# Nanobody against an *Amycolatopsis* NAD(P)H azoreductase

The target is an NAD(P)H azoreductase from *Amycolatopsis* sp. CA-230715; the sequence below may be one domain of it. Enzymes of this family use NAD(P)H to reduce azo compounds.

Target sequence: MRPGAFAYNTIRLWGETIRRESVVRSPYGDARIAPMHEADIAAVAVTALLDDGHAGAKYVLTGPESLSQREQVEIIGKATGRTIRFEELTEEQAERDGVPTMPLDYLRSAVGAPAEILPTIAEVTGRPARTFAEWAEDHAGDFR

The site lies mostly on helices, with loops along its edge. One part is near the start of the chain: Met1, Pro3, Phe6, Tyr8, Asn9 and Arg12. Beside it runs a stretch from Glu38 to Leu49, rich in small and greasy residues such as Ile41, Ala42, Ala45 and Val46. The loop from Gly53 to Ala57 and the helical residue His139 complete it. The surface is largely apolar, with a few charged residues among the hydrophobic ones.

The binder is a nanobody of 112 residues, numbered sequentially along the chain rather than by an antibody scheme.

Starting binder sequence: EVQLVESGGGLVQAGGSLRLSCVASGIDFGLLGMAWYRQPPGNERDWVATIIGNILEYADSVKGRFTVSRDNAKNTLYLQMNSLEPEDTATYYCWDLFEDIWGQGTLVTVSS

Its computed pose on the target is not settled, so no contact can be assigned to it with confidence. All structures and binding effects on this page are computed, not measured, and whether any of these designs binds in reality is unknown. Each mutant is compared with the working design, the best one so far.

## Leucine 97 to methionine

Position 97 is in the binder's CDR3. The first replacement exchanges one apolar side chain for a longer, more flexible one. With the starting pose unsettled, the old leucine's contacts cannot be named.

Bottom line on leucine 97 to methionine: predicted binding is about unaffected. In the mutant's model, Met97 packs against the target's Met1. The two side chains are similarly greasy, which may be why so little changes. The working design keeps Leu97.

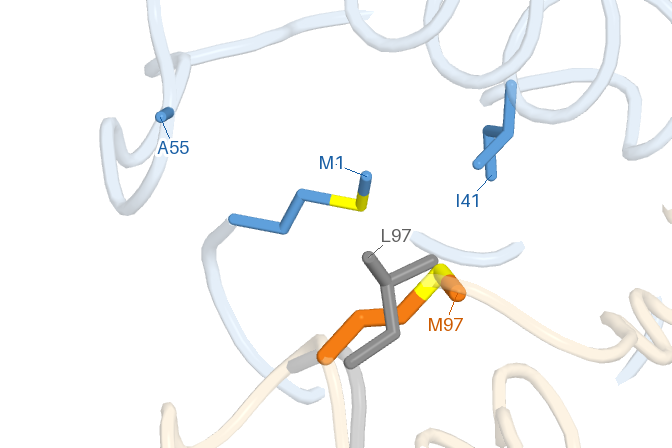
Leucine 97 to methionine in close-up, with the old side chain gray, the new one orange, and the target's Met1, Ile41 and Ala55 blue. These views use one predicted model apiece and draw its polar contacts as dashes; the description keeps to bonds found in a majority of the models.

## Isoleucine 52 to arginine

Position 52 is in CDR2. The replacement puts a long, positively charged side chain where there was a compact apolar one. Again, no contact of the old residue is established.

Where isoleucine 52 becomes arginine, this binder's predicted affinity slips. The mutant's pose is no more settled than the starting one, so the contacts offer no explanation. The working design keeps Ile52.

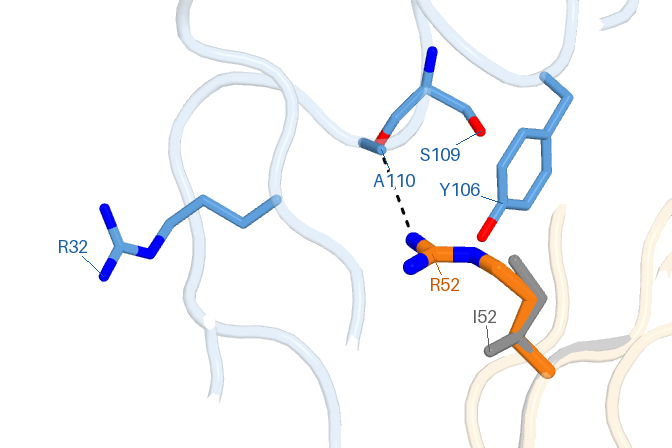
Isoleucine 52 to arginine, with the old binder laid onto the new pose and the target's Arg32, Tyr106, Ser109 and Ala110 drawn.

## Glutamate 57 to leucine

Position 57 lies towards the end of CDR2. The replacement removes a negative charge and puts in a branched apolar side chain. What Glu57 touches beforehand is not known with confidence.

Glutamate 57 to leucine: predicted binding improves over the working design. Leu57 now packs against the target's Val46. An apolar side chain probably suits valine better than a charged one does. Leu57 is carried forward.

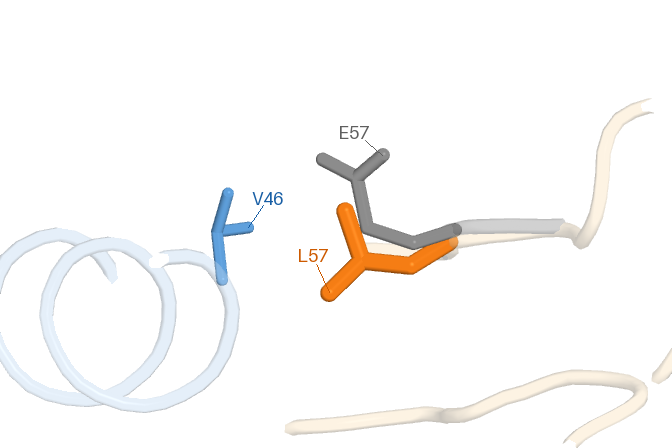
Glutamate 57 to leucine in close-up, with the target's Val46.

## Phenylalanine 98 to isoleucine

In the working design, Phe98 of CDR3 packs against the target's Met1, Pro3 and Phe6. The replacement gives up the aromatic ring for a smaller, branched side chain.

Predicted binding by the phenylalanine 98 to isoleucine mutant trails that of the working design. Ile98 still packs on Pro3 and Phe6 but loses Met1. Elsewhere, the binder's Ile52 loses Phe6, and its Trp95 loses His54 and Ala57. These losses probably account for the drop, though the contacts do not show why a change at 98 reaches so far. Phe98 stays.

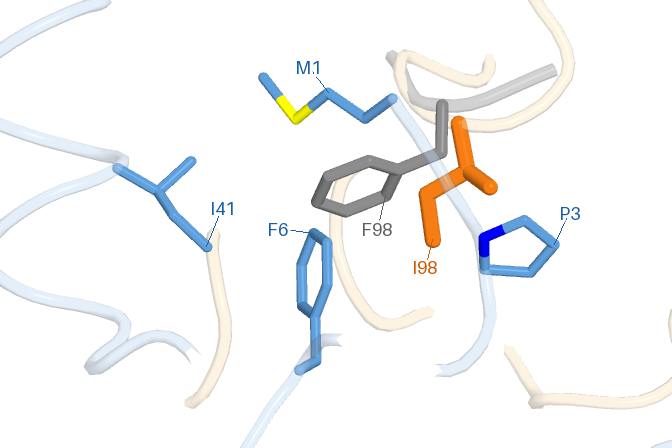
Phenylalanine 98 to isoleucine in close-up, with the target's Met1, Pro3, Phe6 and Ile41.

## Phenylalanine 29 to aspartate, with isoleucine 52 to phenylalanine

Two replacements are made together. In CDR1, Phe29 packs against the target's Pro3, Gly4, Met102 and Pro103, and aspartate takes its place. In CDR2, Ile52 packs against Phe6, Ile41 and Ala42, and the larger, aromatic phenylalanine takes its place.

One would expect this double mutant, compared with the working design, to bind the target far more weakly. Neither new residue has a settled place in the model. A charged aspartate is a likely poor match for the greasy patch around Pro3, but the pair cannot be separated. Both original residues stay.

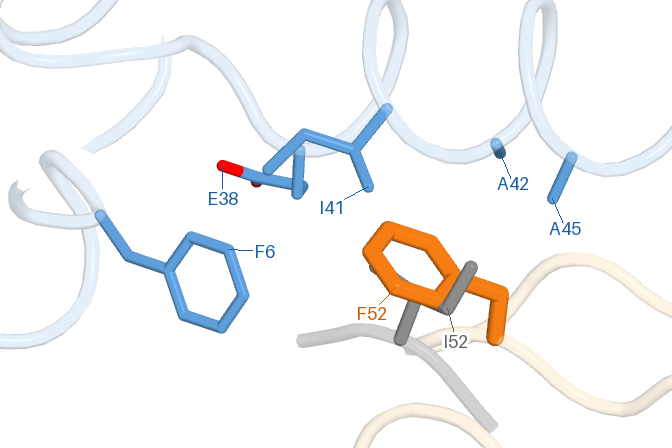
Isoleucine 52 to phenylalanine in close-up, with the target's Phe6, Glu38, Ile41, Ala42 and Ala45.

## Glutamate 99 to arginine

Glu99 in CDR3 makes only a marginal contact with the target's Pro3. The replacement reverses its charge.

Bottom line on glutamate 99 to arginine: poorer predicted binding. Arg99 has no lasting contact with the target. Around it, the binder's Trp95 loses His54, Leu97 loses Ala55 and Phe98 loses Met1. The drop probably comes from these neighbors, since position 99 had little contact to lose; why they shift is not clear. Glu99 stays.

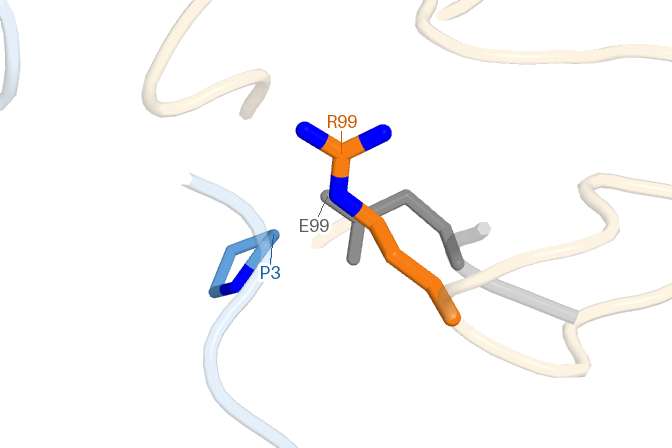
Glutamate 99 to arginine in close-up, with the target's Pro3.

## Aspartate 28 to glutamate, with leucine 97 to methionine

Asp28 in CDR1 packs against the target's Pro103; glutamate keeps the charge and adds length. At position 97, Leu97 packs against Met1 and Ala55, and methionine is tried now that Leu57 is in place.

Where both replacements are made, this binder's predicted affinity climbs. Glu28 keeps its packing on Pro103, while Met97 spreads lightly over Met1, Ile41, Ala55 and Ala57. Methionine's flexibility may help it reach more of the surface, but neither change is isolated here, so the gain belongs to the pair. Glu28 and Met97 are both carried forward.

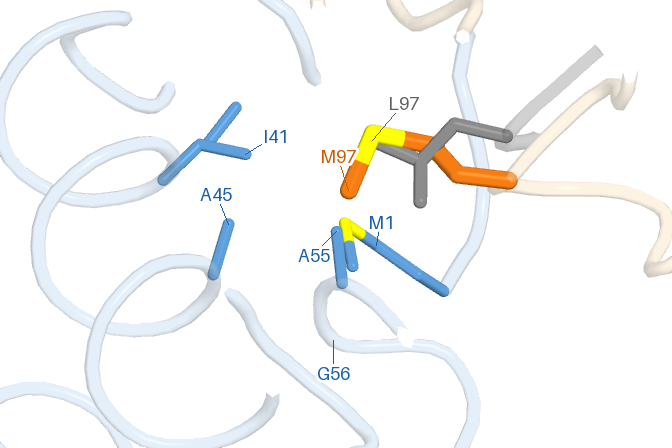
Leucine 97 to methionine in close-up, with the target's Met1, Ile41, Ala45, Ala55 and Gly56.

## Isoleucine 52 to alanine

In the working design, Ile52 packs against the target's Phe6, Glu38, Ile41 and Ala42. The replacement trims it to a single methyl group.

Isoleucine 52 to alanine: predicted binding deteriorates sharply versus the working design. The model no longer settles on a pose that places Ala52 with confidence. Alanine is probably too small to fill the space isoleucine occupies among these residues. Ile52 stays.

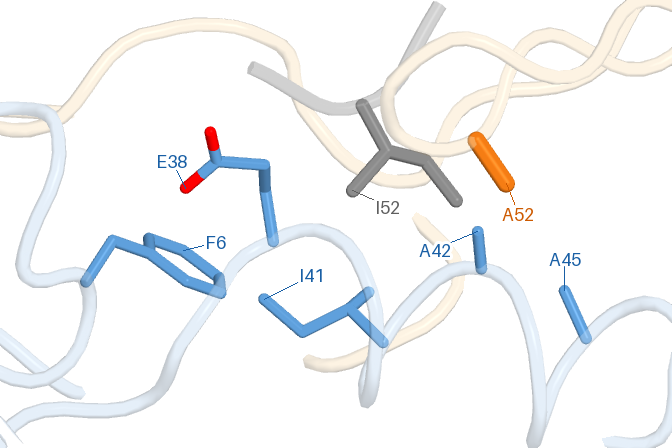
Isoleucine 52 to alanine in close-up, with the target's Phe6, Glu38, Ile41, Ala42 and Ala45.

## Asparagine 54 to lysine

Asn54 in CDR2 packs against the target's Tyr8. The replacement is longer and carries a positive charge.

Predicted binding by the asparagine 54 to lysine mutant trails that of the working design. Yet Lys54 keeps its packing on Tyr8 and gains a salt bridge with the target's Asp142. The listed contacts therefore do not explain the drop; a new salt bridge is no guarantee of a better prediction. Asn54 stays.

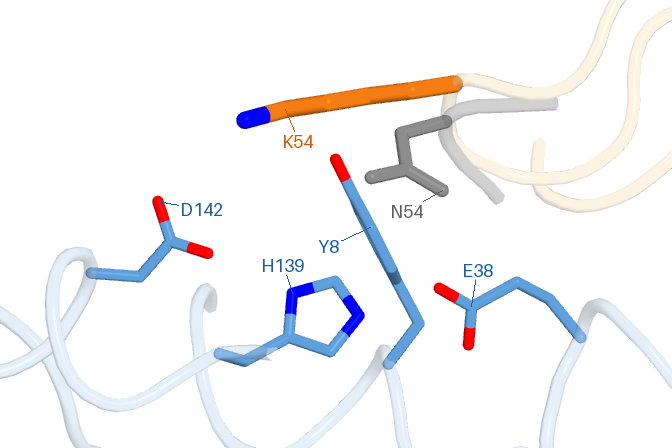
Asparagine 54 to lysine in close-up, with the target's Tyr8, Glu38, His139 and Asp142.

## Leucine 32 to lysine

Leu32 in CDR1 packs against the target's Pro3, Phe6 and Asn9. The replacement puts a charged amine at the end of a long chain there.

One would expect the lysine 32 mutant, compared with the working design, to bind the target far more weakly. No settled pose remains. Lysine's charge is probably costly beside Pro3 and Phe6, which offer nothing to balance it. Leu32 stays.

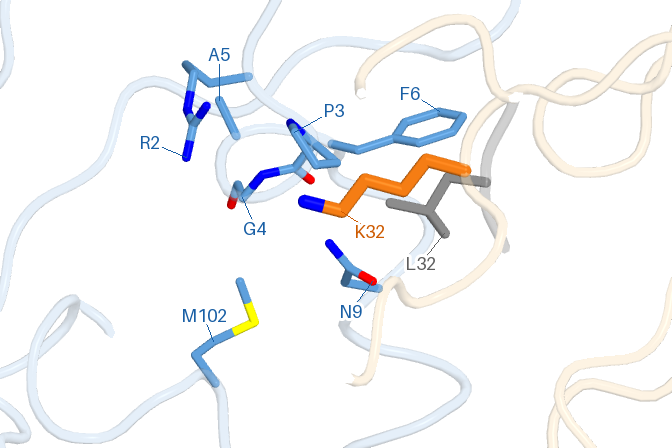
Leucine 32 to lysine, with the mutant laid onto the earlier design's pose and the target's Arg2, Pro3, Gly4, Ala5, Phe6, Asn9 and Met102 drawn.

## Leucine 32 to isoleucine, with leucine 57 to tyrosine

Here Leu32, on Pro3, Phe6 and Asn9, becomes isoleucine, which has the same size but a different branching. Leu57, on the target's Val46, becomes the bulkier, more polar tyrosine.

Bottom line on this pair: much poorer predicted binding. Neither new residue has a confident placement. A change of shape at 32 or of bulk at 57 could each be responsible, and this mutant cannot tell them apart. Both leucines stay.

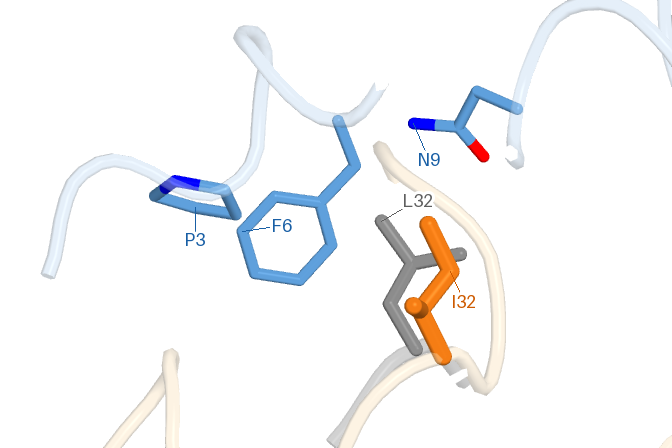
Leucine 32 to isoleucine in close-up, with the target's Pro3, Phe6 and Asn9.

## Phenylalanine 29 to glutamine, with glycine 30 to aspartate

Both positions are in CDR1. Phe29 packs against the target's Pro3, Gly4, Met102, Pro103 and Tyr106, and its backbone hydrogen-bonds to Arg12. Gly30 only brushes Arg12. Glutamine replaces the first, aspartate the second.

Where these two replacements are made, this binder's predicted affinity slips. Asp30 gains a salt bridge with Arg12, but Gln29 retains only a faint contact with that same arginine, and the binder's Trp95 loses Ala57. The new charge pairing probably does not repay the lost aromatic packing, although the two changes are not tested apart. Phe29 and Gly30 stay.

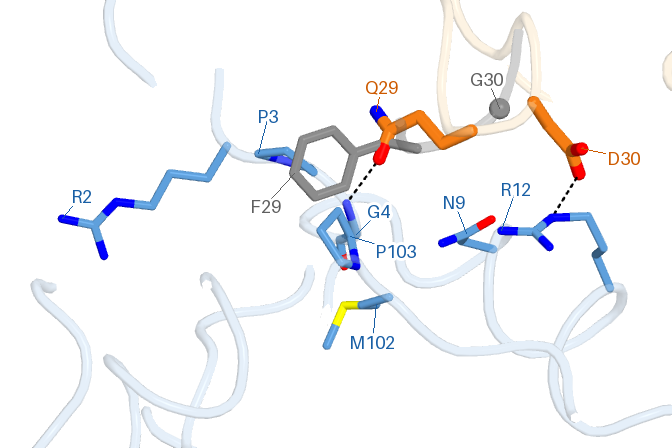
Phenylalanine 29 to glutamine and glycine 30 to aspartate in close-up, with the target's Arg2, Pro3, Gly4, Asn9, Arg12, Met102 and Pro103.

## Isoleucine 55 to asparagine

Ile55 in CDR2 packs against the target's Glu38, Ala39 and Ala42. The replacement is smaller and polar.

Isoleucine 55 to asparagine: predicted binding deteriorates sharply versus the working design. Asn55 has no confident placement. Its polar amide is probably a poor substitute for a greasy side chain against the two alanines. Ile55 stays.

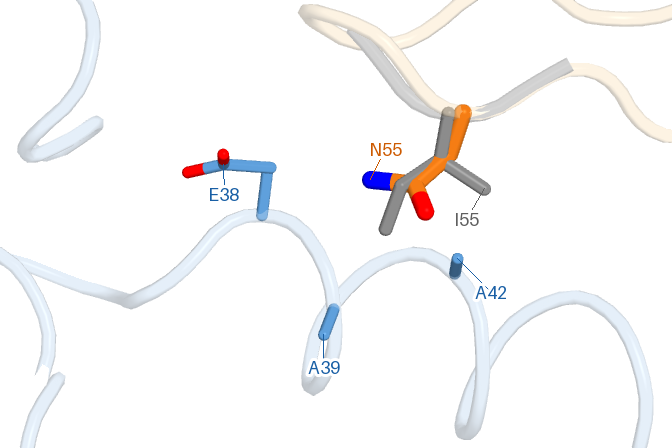
Isoleucine 55 to asparagine in close-up, with the target's Glu38, Ala39 and Ala42.

## Phenylalanine 98 to tyrosine

Phe98 packs against the target's Met1, Pro3 and Phe6. The replacement keeps the ring and adds a hydroxyl.

Predicted binding by the phenylalanine 98 to tyrosine mutant roughly resembles that of the working design. Tyr98 holds Met1 and Phe6 but gives up Pro3. Keeping the aromatic ring probably preserves most of what the position offers. With no gain, Phe98 stays.

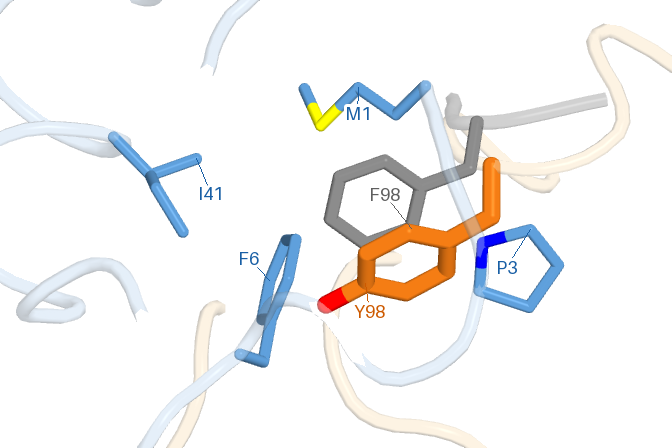
Phenylalanine 98 to tyrosine in close-up, with the target's Met1, Pro3, Phe6 and Ile41.

## Phenylalanine 29 to tyrosine, with threonine 50 to leucine

Phe29 has the packing and backbone hydrogen bond described above; tyrosine adds a hydroxyl to its ring. Thr50 in CDR2 makes a slight contact with the target's Ala55, and leucine is larger and fully apolar.

One would expect this double mutant, compared with the working design, to bind the target more tightly. Tyr29 keeps Pro3, Met102, Pro103 and the backbone hydrogen bond to Arg12, while losing Gly4 and Tyr106. Leu50 lightly touches Ala45 as well as Ala55. Added apolar surface at 50 may help, but the gain cannot be divided between the two. Tyr29 and Leu50 are carried forward.

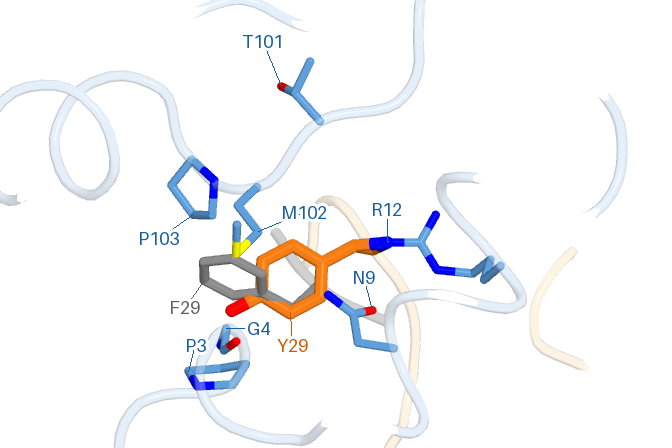
Phenylalanine 29 to tyrosine, with the old binder laid onto the new pose and the target's Pro3, Gly4, Asn9, Arg12, Thr101, Met102 and Pro103 drawn.

## Leucine 50 to valine, with leucine 57 to tyrosine

Leu50 lightly touches the target's Ala45 and Ala55, and becomes the shorter valine. Leu57 lightly touches Val46, and becomes tyrosine.

Bottom line on this pair: much poorer predicted binding. Val50 swaps Ala45 for a slight touch on Leu49, and Tyr57 packs on both Ala42 and Val46. On contacts alone, position 57 looks better than before, so the listed contacts do not explain the size of the drop. Leu50 and Leu57 stay.

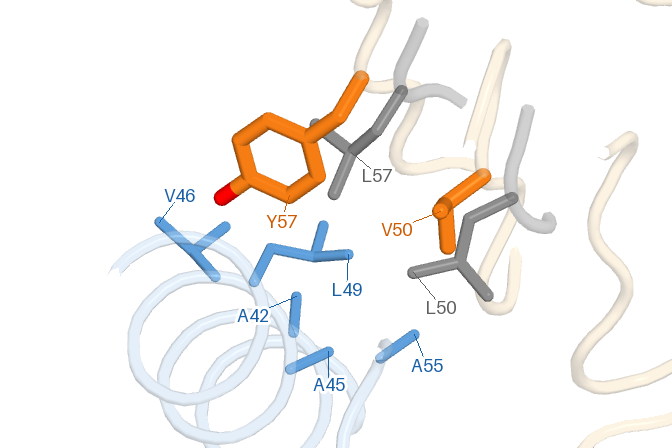
Leucine 50 to valine and leucine 57 to tyrosine in close-up, with the target's Ala42, Ala45, Val46, Leu49 and Ala55.

## Glutamate 28 to glutamine, with leucine 50 to glutamate

Glu28 makes slight contacts with the target's Arg12 and Pro103; glutamine removes its charge. Leu50, beside Ala45 and Ala55, becomes the charged glutamate.

Where both are made, this binder's predicted affinity slips. Gln28 packs on Pro103 and its backbone hydrogen-bonds to Arg12, whereas Glu50 only grazes Ala55 and the binder's Trp95 loses that same alanine. A charge beside the alanines is the likelier problem, though the pair is not separated. Glu28 and Leu50 stay.

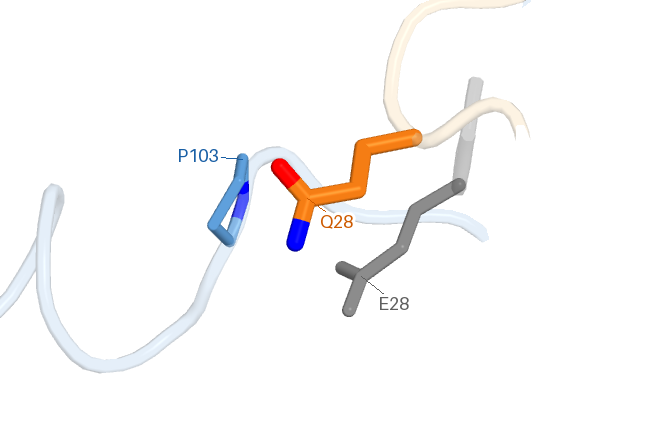
Glutamate 28 to glutamine in close-up, with the target's Pro103.

## Phenylalanine 98 to isoleucine, with Glu28, Tyr29, Leu50 and Met97 in place

The same replacement as before is now made on a changed background. Phe98 packs against the target's Met1, Arg2, Pro3 and Phe6.

Phenylalanine 98 to isoleucine: predicted binding improves over the working design. Ile98 keeps Pro3 and Phe6 and forms a backbone-to-backbone hydrogen bond with Met1. The binder's Glu28 gains a backbone hydrogen bond to Arg12 and Ile52 packs on Glu38, while Tyr29 loses Pro103. The added hydrogen bonds may offset the lost ring. Which background change reverses the earlier result is not isolated. Ile98 is carried forward.

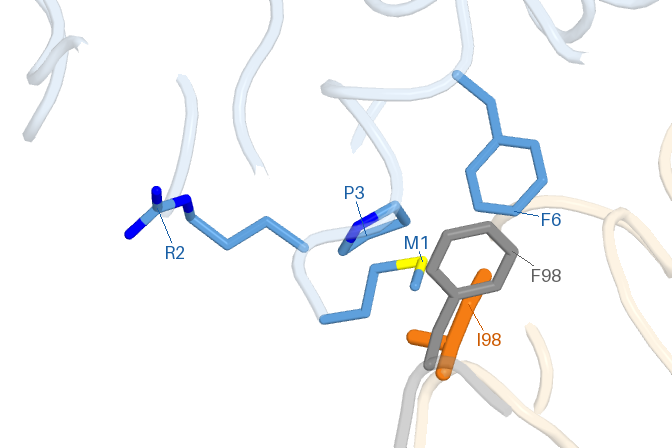
Phenylalanine 98 to isoleucine in close-up, with the target's Met1, Arg2, Pro3 and Phe6.

## The final design

The last mutant is the best overall. It carries Glu28, Tyr29, Leu50, Leu57, Met97 and Ile98, is predicted to bind far better than the starting binder, and has a confident computed pose.

Final binder sequence: EVQLVESGGGLVQAGGSLRLSCVASGIEYGLLGMAWYRQPPGNERDWVALIIGNILLYADSVKGRFTVSRDNAKNTLYLQMNSLEPEDTATYYCWDMIEDIWGQGTLVTVSS

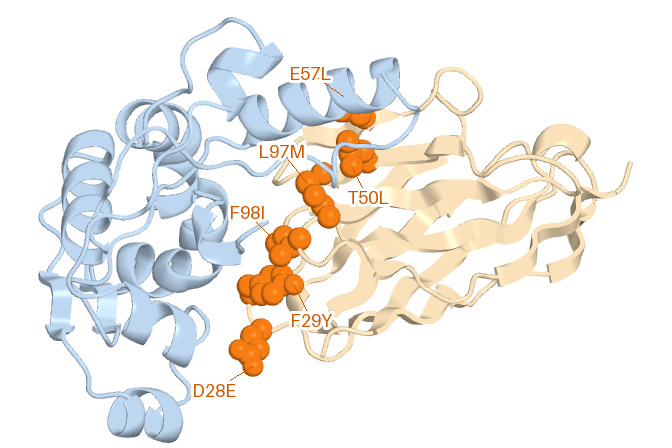
The whole final complex, with the target pale blue, the binder pale orange, and the side chains that differ from the start shown as orange spheres.

## What this target wants from a binder

The predictions favor a greasy core from CDR1 and CDR2. Leu32 sits on the target's Pro3, Phe6 and Asn9, and lysine there is heavily penalized; isoleucine is tried only alongside another change. Ile52 and Ile55 cover Glu38, Ile41, Ala39 and Ala42. At 52, alanine appears too small and arginine also does worse; at 55, polar asparagine fails badly.

Position 57 favors leucine over glutamate. Tyrosine there appears in two much poorer mutants, each time with a partner, so it is suspect rather than condemned. Leucine at 50 belongs to a favorable pair, while valine and glutamate appear only in unfavorable ones.

Position 29 seems to want an aromatic ring: tyrosine is part of a gain, aspartate and glutamine of losses, always in company. At 98, phenylalanine and tyrosine are nearly equivalent, and isoleucine's value depends on the rest of the binder. Methionine at 97 is neutral alone at the start and later part of a gain.

Polar contacts play a supporting role. In the final model, the backbones of Glu28 and Tyr29 hydrogen-bond to Arg12, and the side chain of framework Tyr37 hydrogen-bonds to His54 and to the backbone of Ala55. Trp95 packs on His54 and Ala55. Tyr37 and Trp95 are never varied, so their importance is inferred from contacts alone.

What to avoid, on these predictions, is charge placed against the apolar patches, and new salt bridges taken as proof of progress: those to Asp142 and Arg12 both come with weaker predicted binding. It also pays to retest a replacement after its surroundings change.